An antibody Fv against a Henriciella rhodanese-like protein

The target is a rhodanese-like domain-containing protein from Henriciella, possibly just one domain of it. All structures here are computed, and every verdict on binding comes from a prediction rather than a measurement.

Target: MPVTKGDLMVRKAGGLLIDVRTPDEWRQTGVPVTAHTVSAEDPQFVQKVGELTGGDKSRRIALICRSDNRSAEARDTLMAAGFTNVTSINGGVTGPNGWIDADLPVRPYSN

Starting design: VH: QVQLVESGGGVVQPGRSLRLSCAASGFTLSKYAIHWIRQSPGKGLEWVAIIRFGDSSTYYADSVKGRFTISRDNSKNTLYLQMNSLRAEDTAVYYCAKSASDMGVQKYGLGVWGQGTTVTVSS VL: DIQMTQSPSTLSTSVGDRVTITCRASQSDYEDIAWYQQKPGKAPKLLIYKAKNLQSGVPSRFSGSGSGTEFTLTISSLQPDDFATYYCQQDESGYTFGQGTKLEIK

Modelled complex:
Amino acid sequence: MPVTKGDLMVRKAGGLLIDVRTPDEWRQTGVPVTAHTVSAEDPQFVQKVGELTGGDKSRRIALICRSDNRSAEARDTLMAAGFTNVTSINGGVTGPNGWIDADLPVRPYSN
Amino acid sequence: QVQLVESGGGVVQPGRSLRLSCAASGFTLSKYAIHWIRQSPGKGLEWVAIIRFGDSSTYYADSVKGRFTISRDNSKNTLYLQMNSLRAEDTAVYYCAKSASDMGVQKYGLGVWGQGTTVTVSS
Amino acid sequence: DIQMTQSPSTLSTSVGDRVTITCRASQSDYEDIAWYQQKPGKAPKLLIYKAKNLQSGVPSRFSGSGSGTEFTLTISSLQPDDFATYYCQQDESGYTFGQGTKLEIK
Repeated sequence: MPVTKGDLMVRKAGGLLIDVRTPDEWRQTGVPVTAHTVSAEDPQFVQKVGELTGGDKSRRIALICRSDNRSAEARDTLMAAGFTNVTSINGGVTGPNGWIDADLPVRPYSN
Repeated sequence: QVQLVESGGGVVQPGRSLRLSCAASGFTLSKYAIHWIRQSPGKGLEWVAIIRFGDSSTYYADSVKGRFTISRDNSKNTLYLQMNSLRAEDTAVYYCAKSASDMGVQKYGLGVWGQGTTVTVSS
Repeated sequence: DIQMTQSPSTLSTSVGDRVTITCRASQSDYEDIAWYQQKPGKAPKLLIYKAKNLQSGVPSRFSGSGSGTEFTLTISSLQPDDFATYYCQQDESGYTFGQGTKLEIK
């Protein structure tokens, strides 16, 4: 899914955007303004995503990482845990044709 | 003991097909991302394809896209690479390899490799 | 996809030397770099994952470092068992390998 479709999904369709990068990366670049932050390296990743959905595993979720592969692996993990509507964002936050390249807004990350 | 064993290599003419197998033991193949990697004297290690475990989605290197198909048979705990329209540049030792990533624990890299099977494409 | 350029392609060294092998990524990578050792006739063996984490069973003389576009594998004191070919791999965008570095006895 391109970053522009991911942004529209959240803004117009009530989906969740989740930035699965590390806290260091969130501090370095900021975070997509519409994204929640849950690191794919967190041992509680699946649990924390489940809390964001209020336990609704059919909730529409888009995952974003630095570029491509971490969000695809995080999608695998969520789908194996029973989430049925998970998509991975191509280009990530800082990759070619990514969030920043498309001039989409970021917010500062603190704690 | 965790193992991957490739088979199905051989000598074939250009334009022909081969199917490689990768038998897994000691773990459930469908719970991990599994890759095909090939190695030739001229090009070293080259990633070929992946099958992911969540939705069984597949991805390919541009050099093989449209000609090769990765698949999995969960009842046999076996991975396949169907190679069609073979070319001389497909000559290589083919490895299957298991991602080190686990559910809920992010660990990257290819931690388990098979011994390889040799494919030779020549007239 | 991110491309990896590995240097040097061949390195002649002696037992006890400190060895450094470098990989450069075509675009910024976080820490999604793995290093492999391969001996003739054998499959590659994972040494380092996520740029700097030592795989279980790998001797502590091996270490990884780097950030952004440049990553290094270091062998602090070369042993006879370390003469092999070494590859880096990135898995941030694609799954691309460096060309390899053959470590030879001088």

Residues are numbered sequentially along each chain, not by an antibody convention. The starting design sets heavy CDR-H2 against the target helix bearing R75, D76 and A80, while CDR-H3 reaches target R70 and E73. Light CDR-L3 follows target R66 through N69, largely by backbone hydrogen bonds. Light CDR-L1 meets target T22, E25, R66 and R70, and CDR-L2 meets target E41.

1. Light Y30W + G94N. Light Y30 hydrogen-bonds to target T22 and packs against E25; the light G94 backbone bonds to target N69. The prediction is a far worse binder. No reliable pose emerges. Either larger residue might crowd the interface, but their effects cannot be separated.

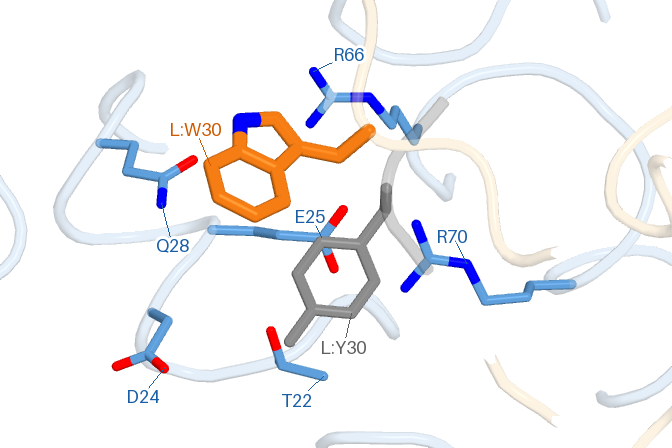
Light Y30W on the earlier pose near target T22 and E25, with the old side chain gray, the new one orange and target residues blue. In every panel, a dashed line is a polar contact in that particular model; the text follows the consensus of the predictions, so the two can differ.

2. Light K50T + E92D. Light K50 forms a salt bridge with target E41, while light E92 bonds along target S67 to N69 and pairs with R70. With these edits, the modelled complex is much weaker. Its pose is uncertain; removing one charge and pulling back another may cost both salt bridges.

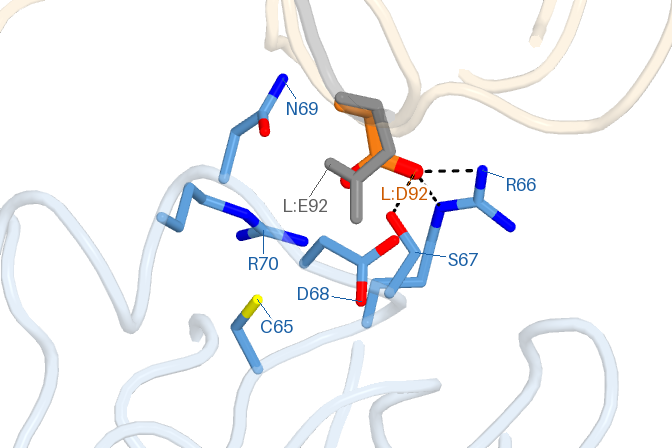
Light E92D beside target R66 through R70.

3. Heavy Y59H + light K50Q. Heavy Y59 has no steady target contact, and light K50 pairs with target E41. When these enter the best design so far, predicted binding is greatly weakened. The model cannot place the antibody confidently. Both mutants lacking light K50 fare badly, suggesting that its charge matters, though neither isolates it.

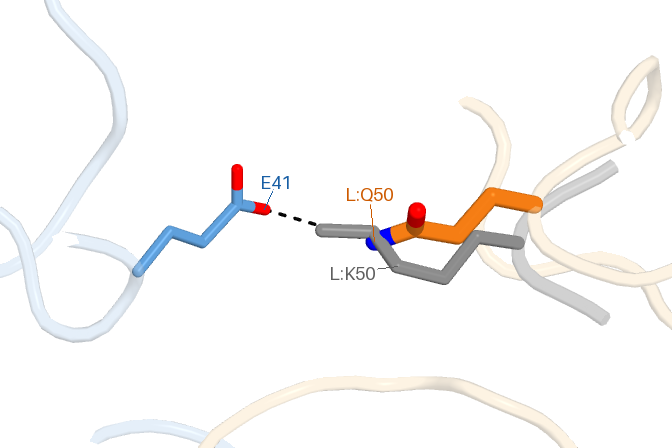
Light K50Q near target E41.

4. Light D91H + E92D. The light D91 backbone bonds to target N69, and light E92 grips the loop from target S67 to R70. The modelled interface is plausibly more stable, and both edits are carried forward. Light H91 keeps the backbone bond. Light D92 still follows the loop but pairs with target R66 instead of R70, while heavy S101 loses its bond to target E73. The shorter acid may suit this loop, though credit belongs to the pair. Its tolerance here casts further suspicion on light K50T in mutant 2.

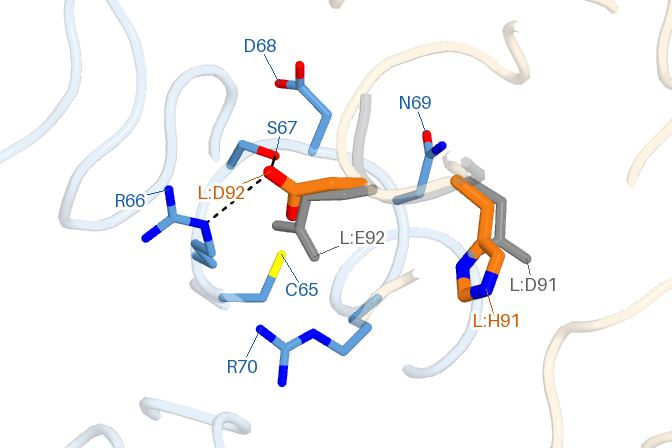
Light D91H + E92D along target R66 through R70.

5. Heavy Y108H + light Y95E. Heavy Y108 rests on target R70 and E73, and light Y95 on target N69. The result is a much poorer predicted binder. No dependable pose remains, perhaps because smaller, more polar side chains cannot replace the tyrosines' broad packing surfaces.

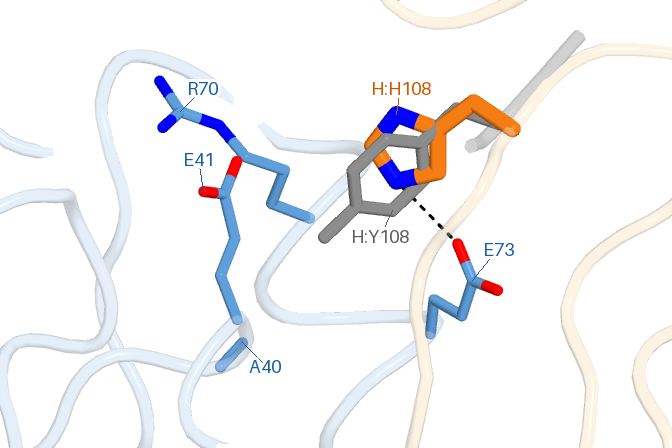
Heavy Y108H near target R70 and E73.

6. Light D32E. Light D32 packs against target R70 and forms a salt bridge with it. After this edit, the complex is predicted to be weaker. Light E32 keeps both contacts but brings its charge close to target E41, a likely source of repulsion. Heavy Q106 also loses its packing on target E41, although heavy S101 regains target E73.

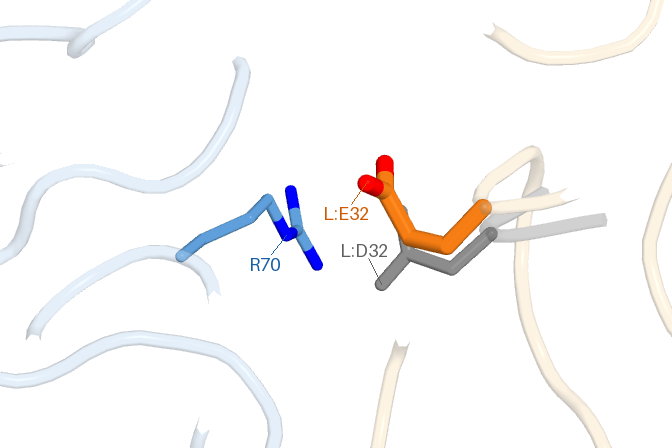
Light D32E beside target R70.

7. Light D92S + Y95G. Light D92 pairs with target R66 and bonds along S67 to N69; light Y95 rests on target N69. Introduced into the best design so far, these edits sharply reduce predicted binding. The pose is unresolved. Losing both an acid and a ring probably leaves the target loop poorly held.

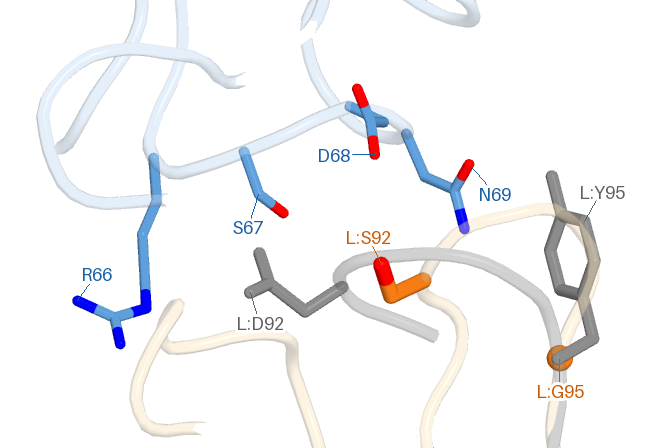
Light D92S + Y95G on the earlier pose, near target R66 through N69.

8. Light D29P + Y95G. Light D29 only grazes target R66, whereas light Y95 packs against target N69. The computed interface is plausibly far less stable. No convincing pose is found. All three mutants replacing light Y95 do badly, hinting that its ring matters, although proline could also distort CDR-L1.

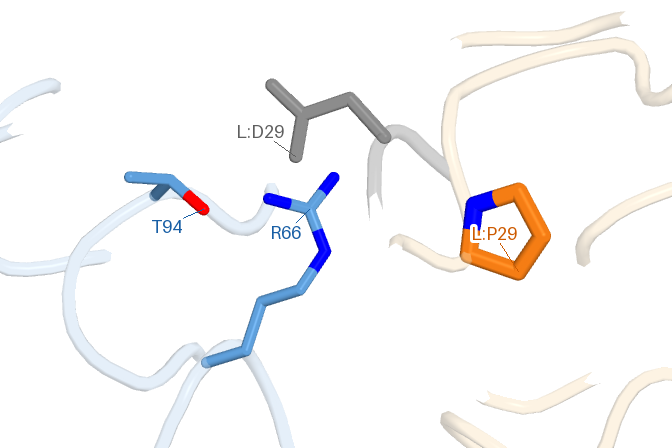
Light D29P on the earlier pose, near target R66 and T94.

9. Light D92G + G94A. Light D92 engages target R66 through N69, and the light G94 backbone bonds to target N69. The model gives a far worse binder. With no trustworthy pose, the cause is open: glycine removes the acid's contacts, while alanine may disfavor the backbone shape needed at light 94.

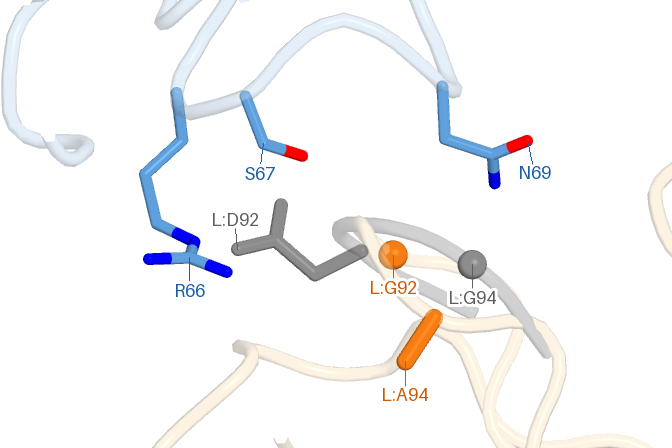
Light D92G + G94A near target R66, S67 and N69.

10. Light S28D + D29I. In the best design so far, both old residues merely brush target R66. With these edits, the predicted complex is tighter, and both are kept. Light D28 packs against target R66 and takes over the salt bridge from light D92, while light I29 hardly touches the target. The new charge pair is a plausible contributor, but the edits are not tested separately.

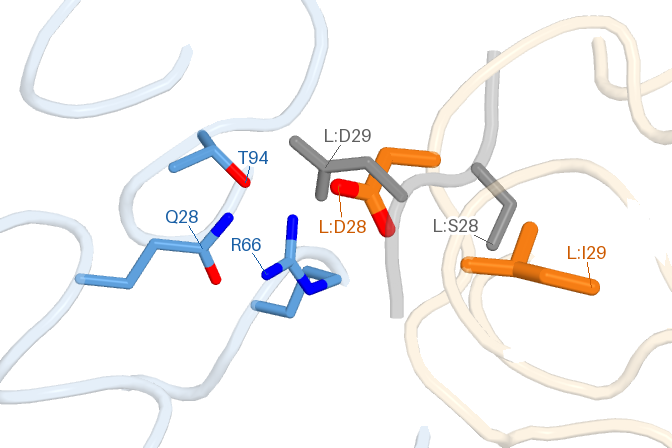
Light S28D + D29I near target Q28, R66 and T94.

11. Light D28P + D32A. Light D28 forms a salt bridge with target R66, and light D32 with target R70. When both are replaced, predicted binding is essentially unchanged, and the edits are not retained. Light P28 bonds to target R66 through its backbone, and light A32 makes no steady contact. Light D92 resumes pairing with target R66, which may compensate.

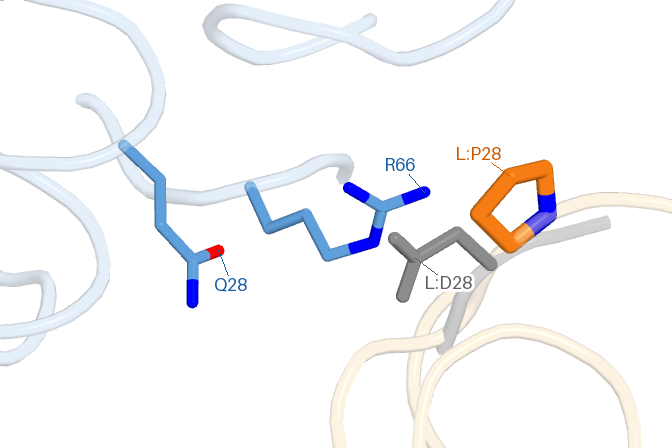
Light D28P near target Q28 and R66.

12. Light D92Y + S93V. Light D92 packs on target R66 and bonds to S67 and N69; light S93 bonds to target D68. The modelled interface is plausibly much less stable. No firm pose results. A bulky ring and a nonpolar branch seem ill suited to this polar loop.

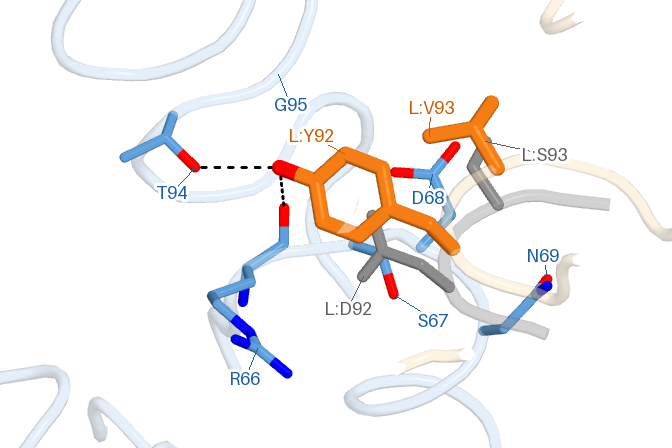
Light D92Y + S93V along target R66 through N69.

13. Light D32N. The old aspartate forms a salt bridge with target R70. The prediction is a better binder, and the edit is carried forward. Light N32 packs against target R70 without the bridge, and light Y30 gains packing on target D24. Given the results with glutamate and alanine, negative charge here seems dispensable, perhaps because target E41 lies nearby. Asparagine offers similar size without that charge.

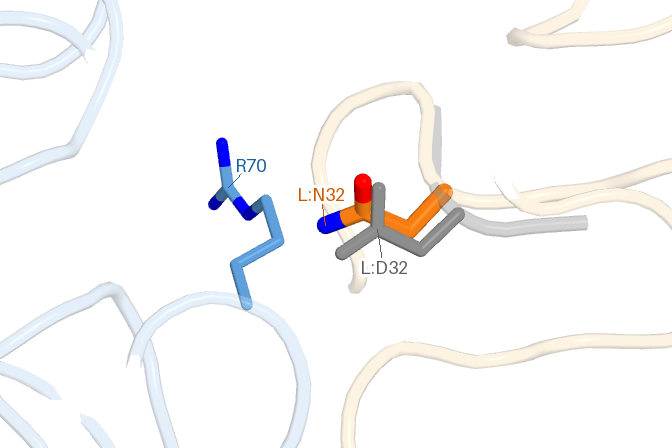
Light D32N beside target R70.

14. Heavy Y108F + light Y30T. Heavy Y108 lies against target R70 and E73. Light Y30 now bonds to target T22 and D24 and packs against these, E25 and R66. With both edits, the computed complex is weaker. Heavy F108 keeps its packing and adds target N69, while light T30 retains only packing on target E25 and R66. The smaller light-chain footprint is the likelier cause.

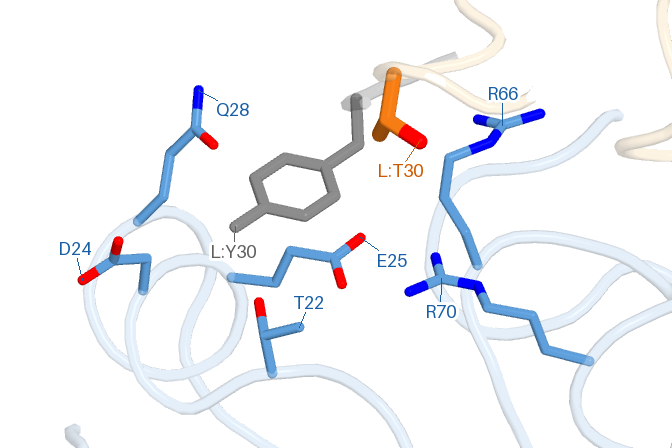
Light Y30T near target T22, D24, E25 and R66.

15. Light Y30R + D92N. Light Y30 spans target T22, D24, E25 and R66, and light D92 holds target R66, S67 and N69. In the best design so far, these edits severely weaken predicted binding. The pose shifts: light R30 pairs with target E25 and E41 but approaches the like-charged R70, and light N92 keeps only a backbone bond to target N69. Heavy F53 and Y108 lose packing too. The new salt bridges apparently cannot repay these losses.

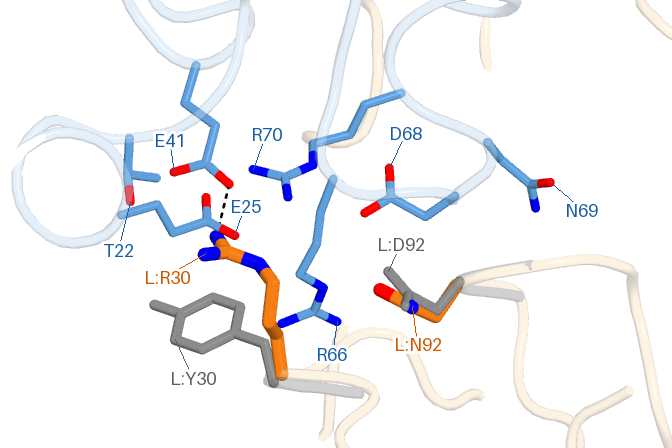
Light Y30R + D92N near target E25, E41, N69 and R70, with the old binder laid onto the new pose.

16. Light Y30S. The tyrosine bonds to target T22 and D24 and also covers E25 and R66. The predicted interface is plausibly far less stable. Light S30 makes just a hydrogen bond to target E25, and the target R66 salt bridge passes from light D28 to D92. This single edit suggests that a hydroxyl needs the ring's reach and packing here.

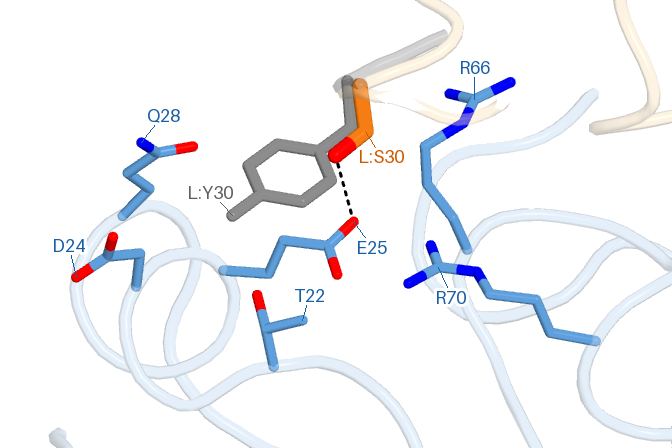
Light Y30S near target T22, D24, E25 and R66.

17. Heavy G54R + D55S. The heavy G54 backbone bonds to target D76. Heavy D55 pairs with target R75 and touches M79, but sits near the like-charged D76. The model shows no real change in binding, so the edits are left out. Heavy R54 pairs with target D76 and touches M79 but nears R75, while heavy S55 has no steady contact. Heavy R52 switches its salt bridge from target D76 to E73. One mix of attraction and repulsion seems to replace another.

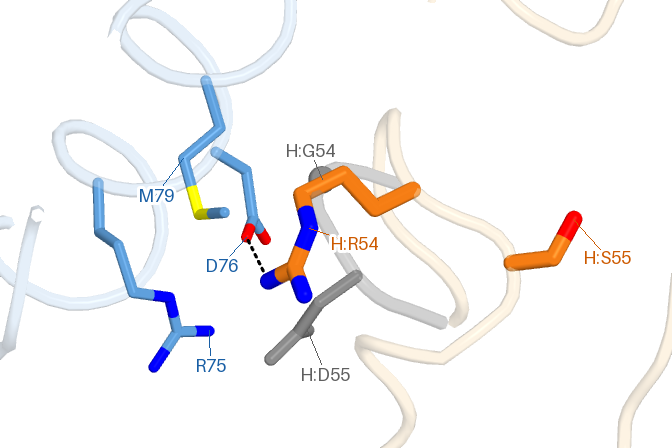
Heavy G54R + D55S beside target R75, D76 and M79.

The best design overall is mutant 13, carrying light S28D + D29I + D32N + D91H + E92D and the original heavy chain. It is predicted to bind far better than the start, with a confidently modelled interface.

Final design: VH: QVQLVESGGGVVQPGRSLRLSCAASGFTLSKYAIHWIRQSPGKGLEWVAIIRFGDSSTYYADSVKGRFTISRDNSKNTLYLQMNSLRAEDTAVYYCAKSASDMGVQKYGLGVWGQGTTVTVSS VL: DIQMTQSPSTLSTSVGDRVTITCRASQDIYENIAWYQQKPGKAPKLLIYKAKNLQSGVPSRFSGSGSGTEFTLTISSLQPDDFATYYCQQHDSGYTFGQGTKLEIK

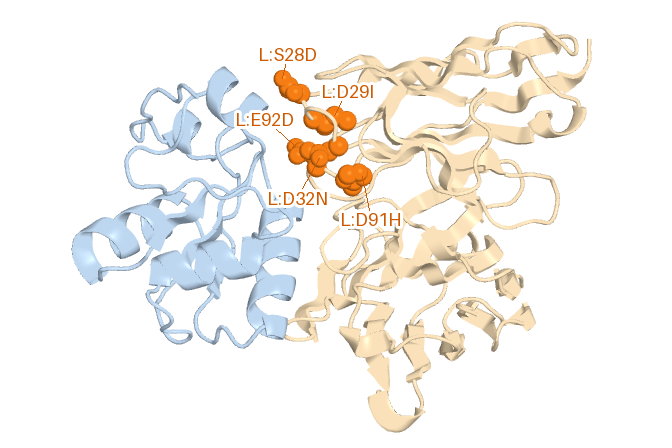
The final complex, with the target pale blue, the binder pale orange and side chains that differ from the start as orange spheres.

The predictions favor tyrosine at light 30, spanning target T22, D24, E25 and R66, and neutral asparagine at light 32 against target R70. They favor an acid within reach of target R66, from light 28 or 92. On the evidence of paired edits, they also favor light K50 opposite target E41, aromatic rings at light 95 and heavy 108, and light H91, D92, S93 and G94 bonding along target S67 to N69. Heavy CDR-H2 covers the target helix around D76, where some rearrangement of charges is tolerated. The things to avoid are a small side chain at light 30, a longer acid at light 32, and new salt bridges that come at the expense of packing and loop hydrogen bonds.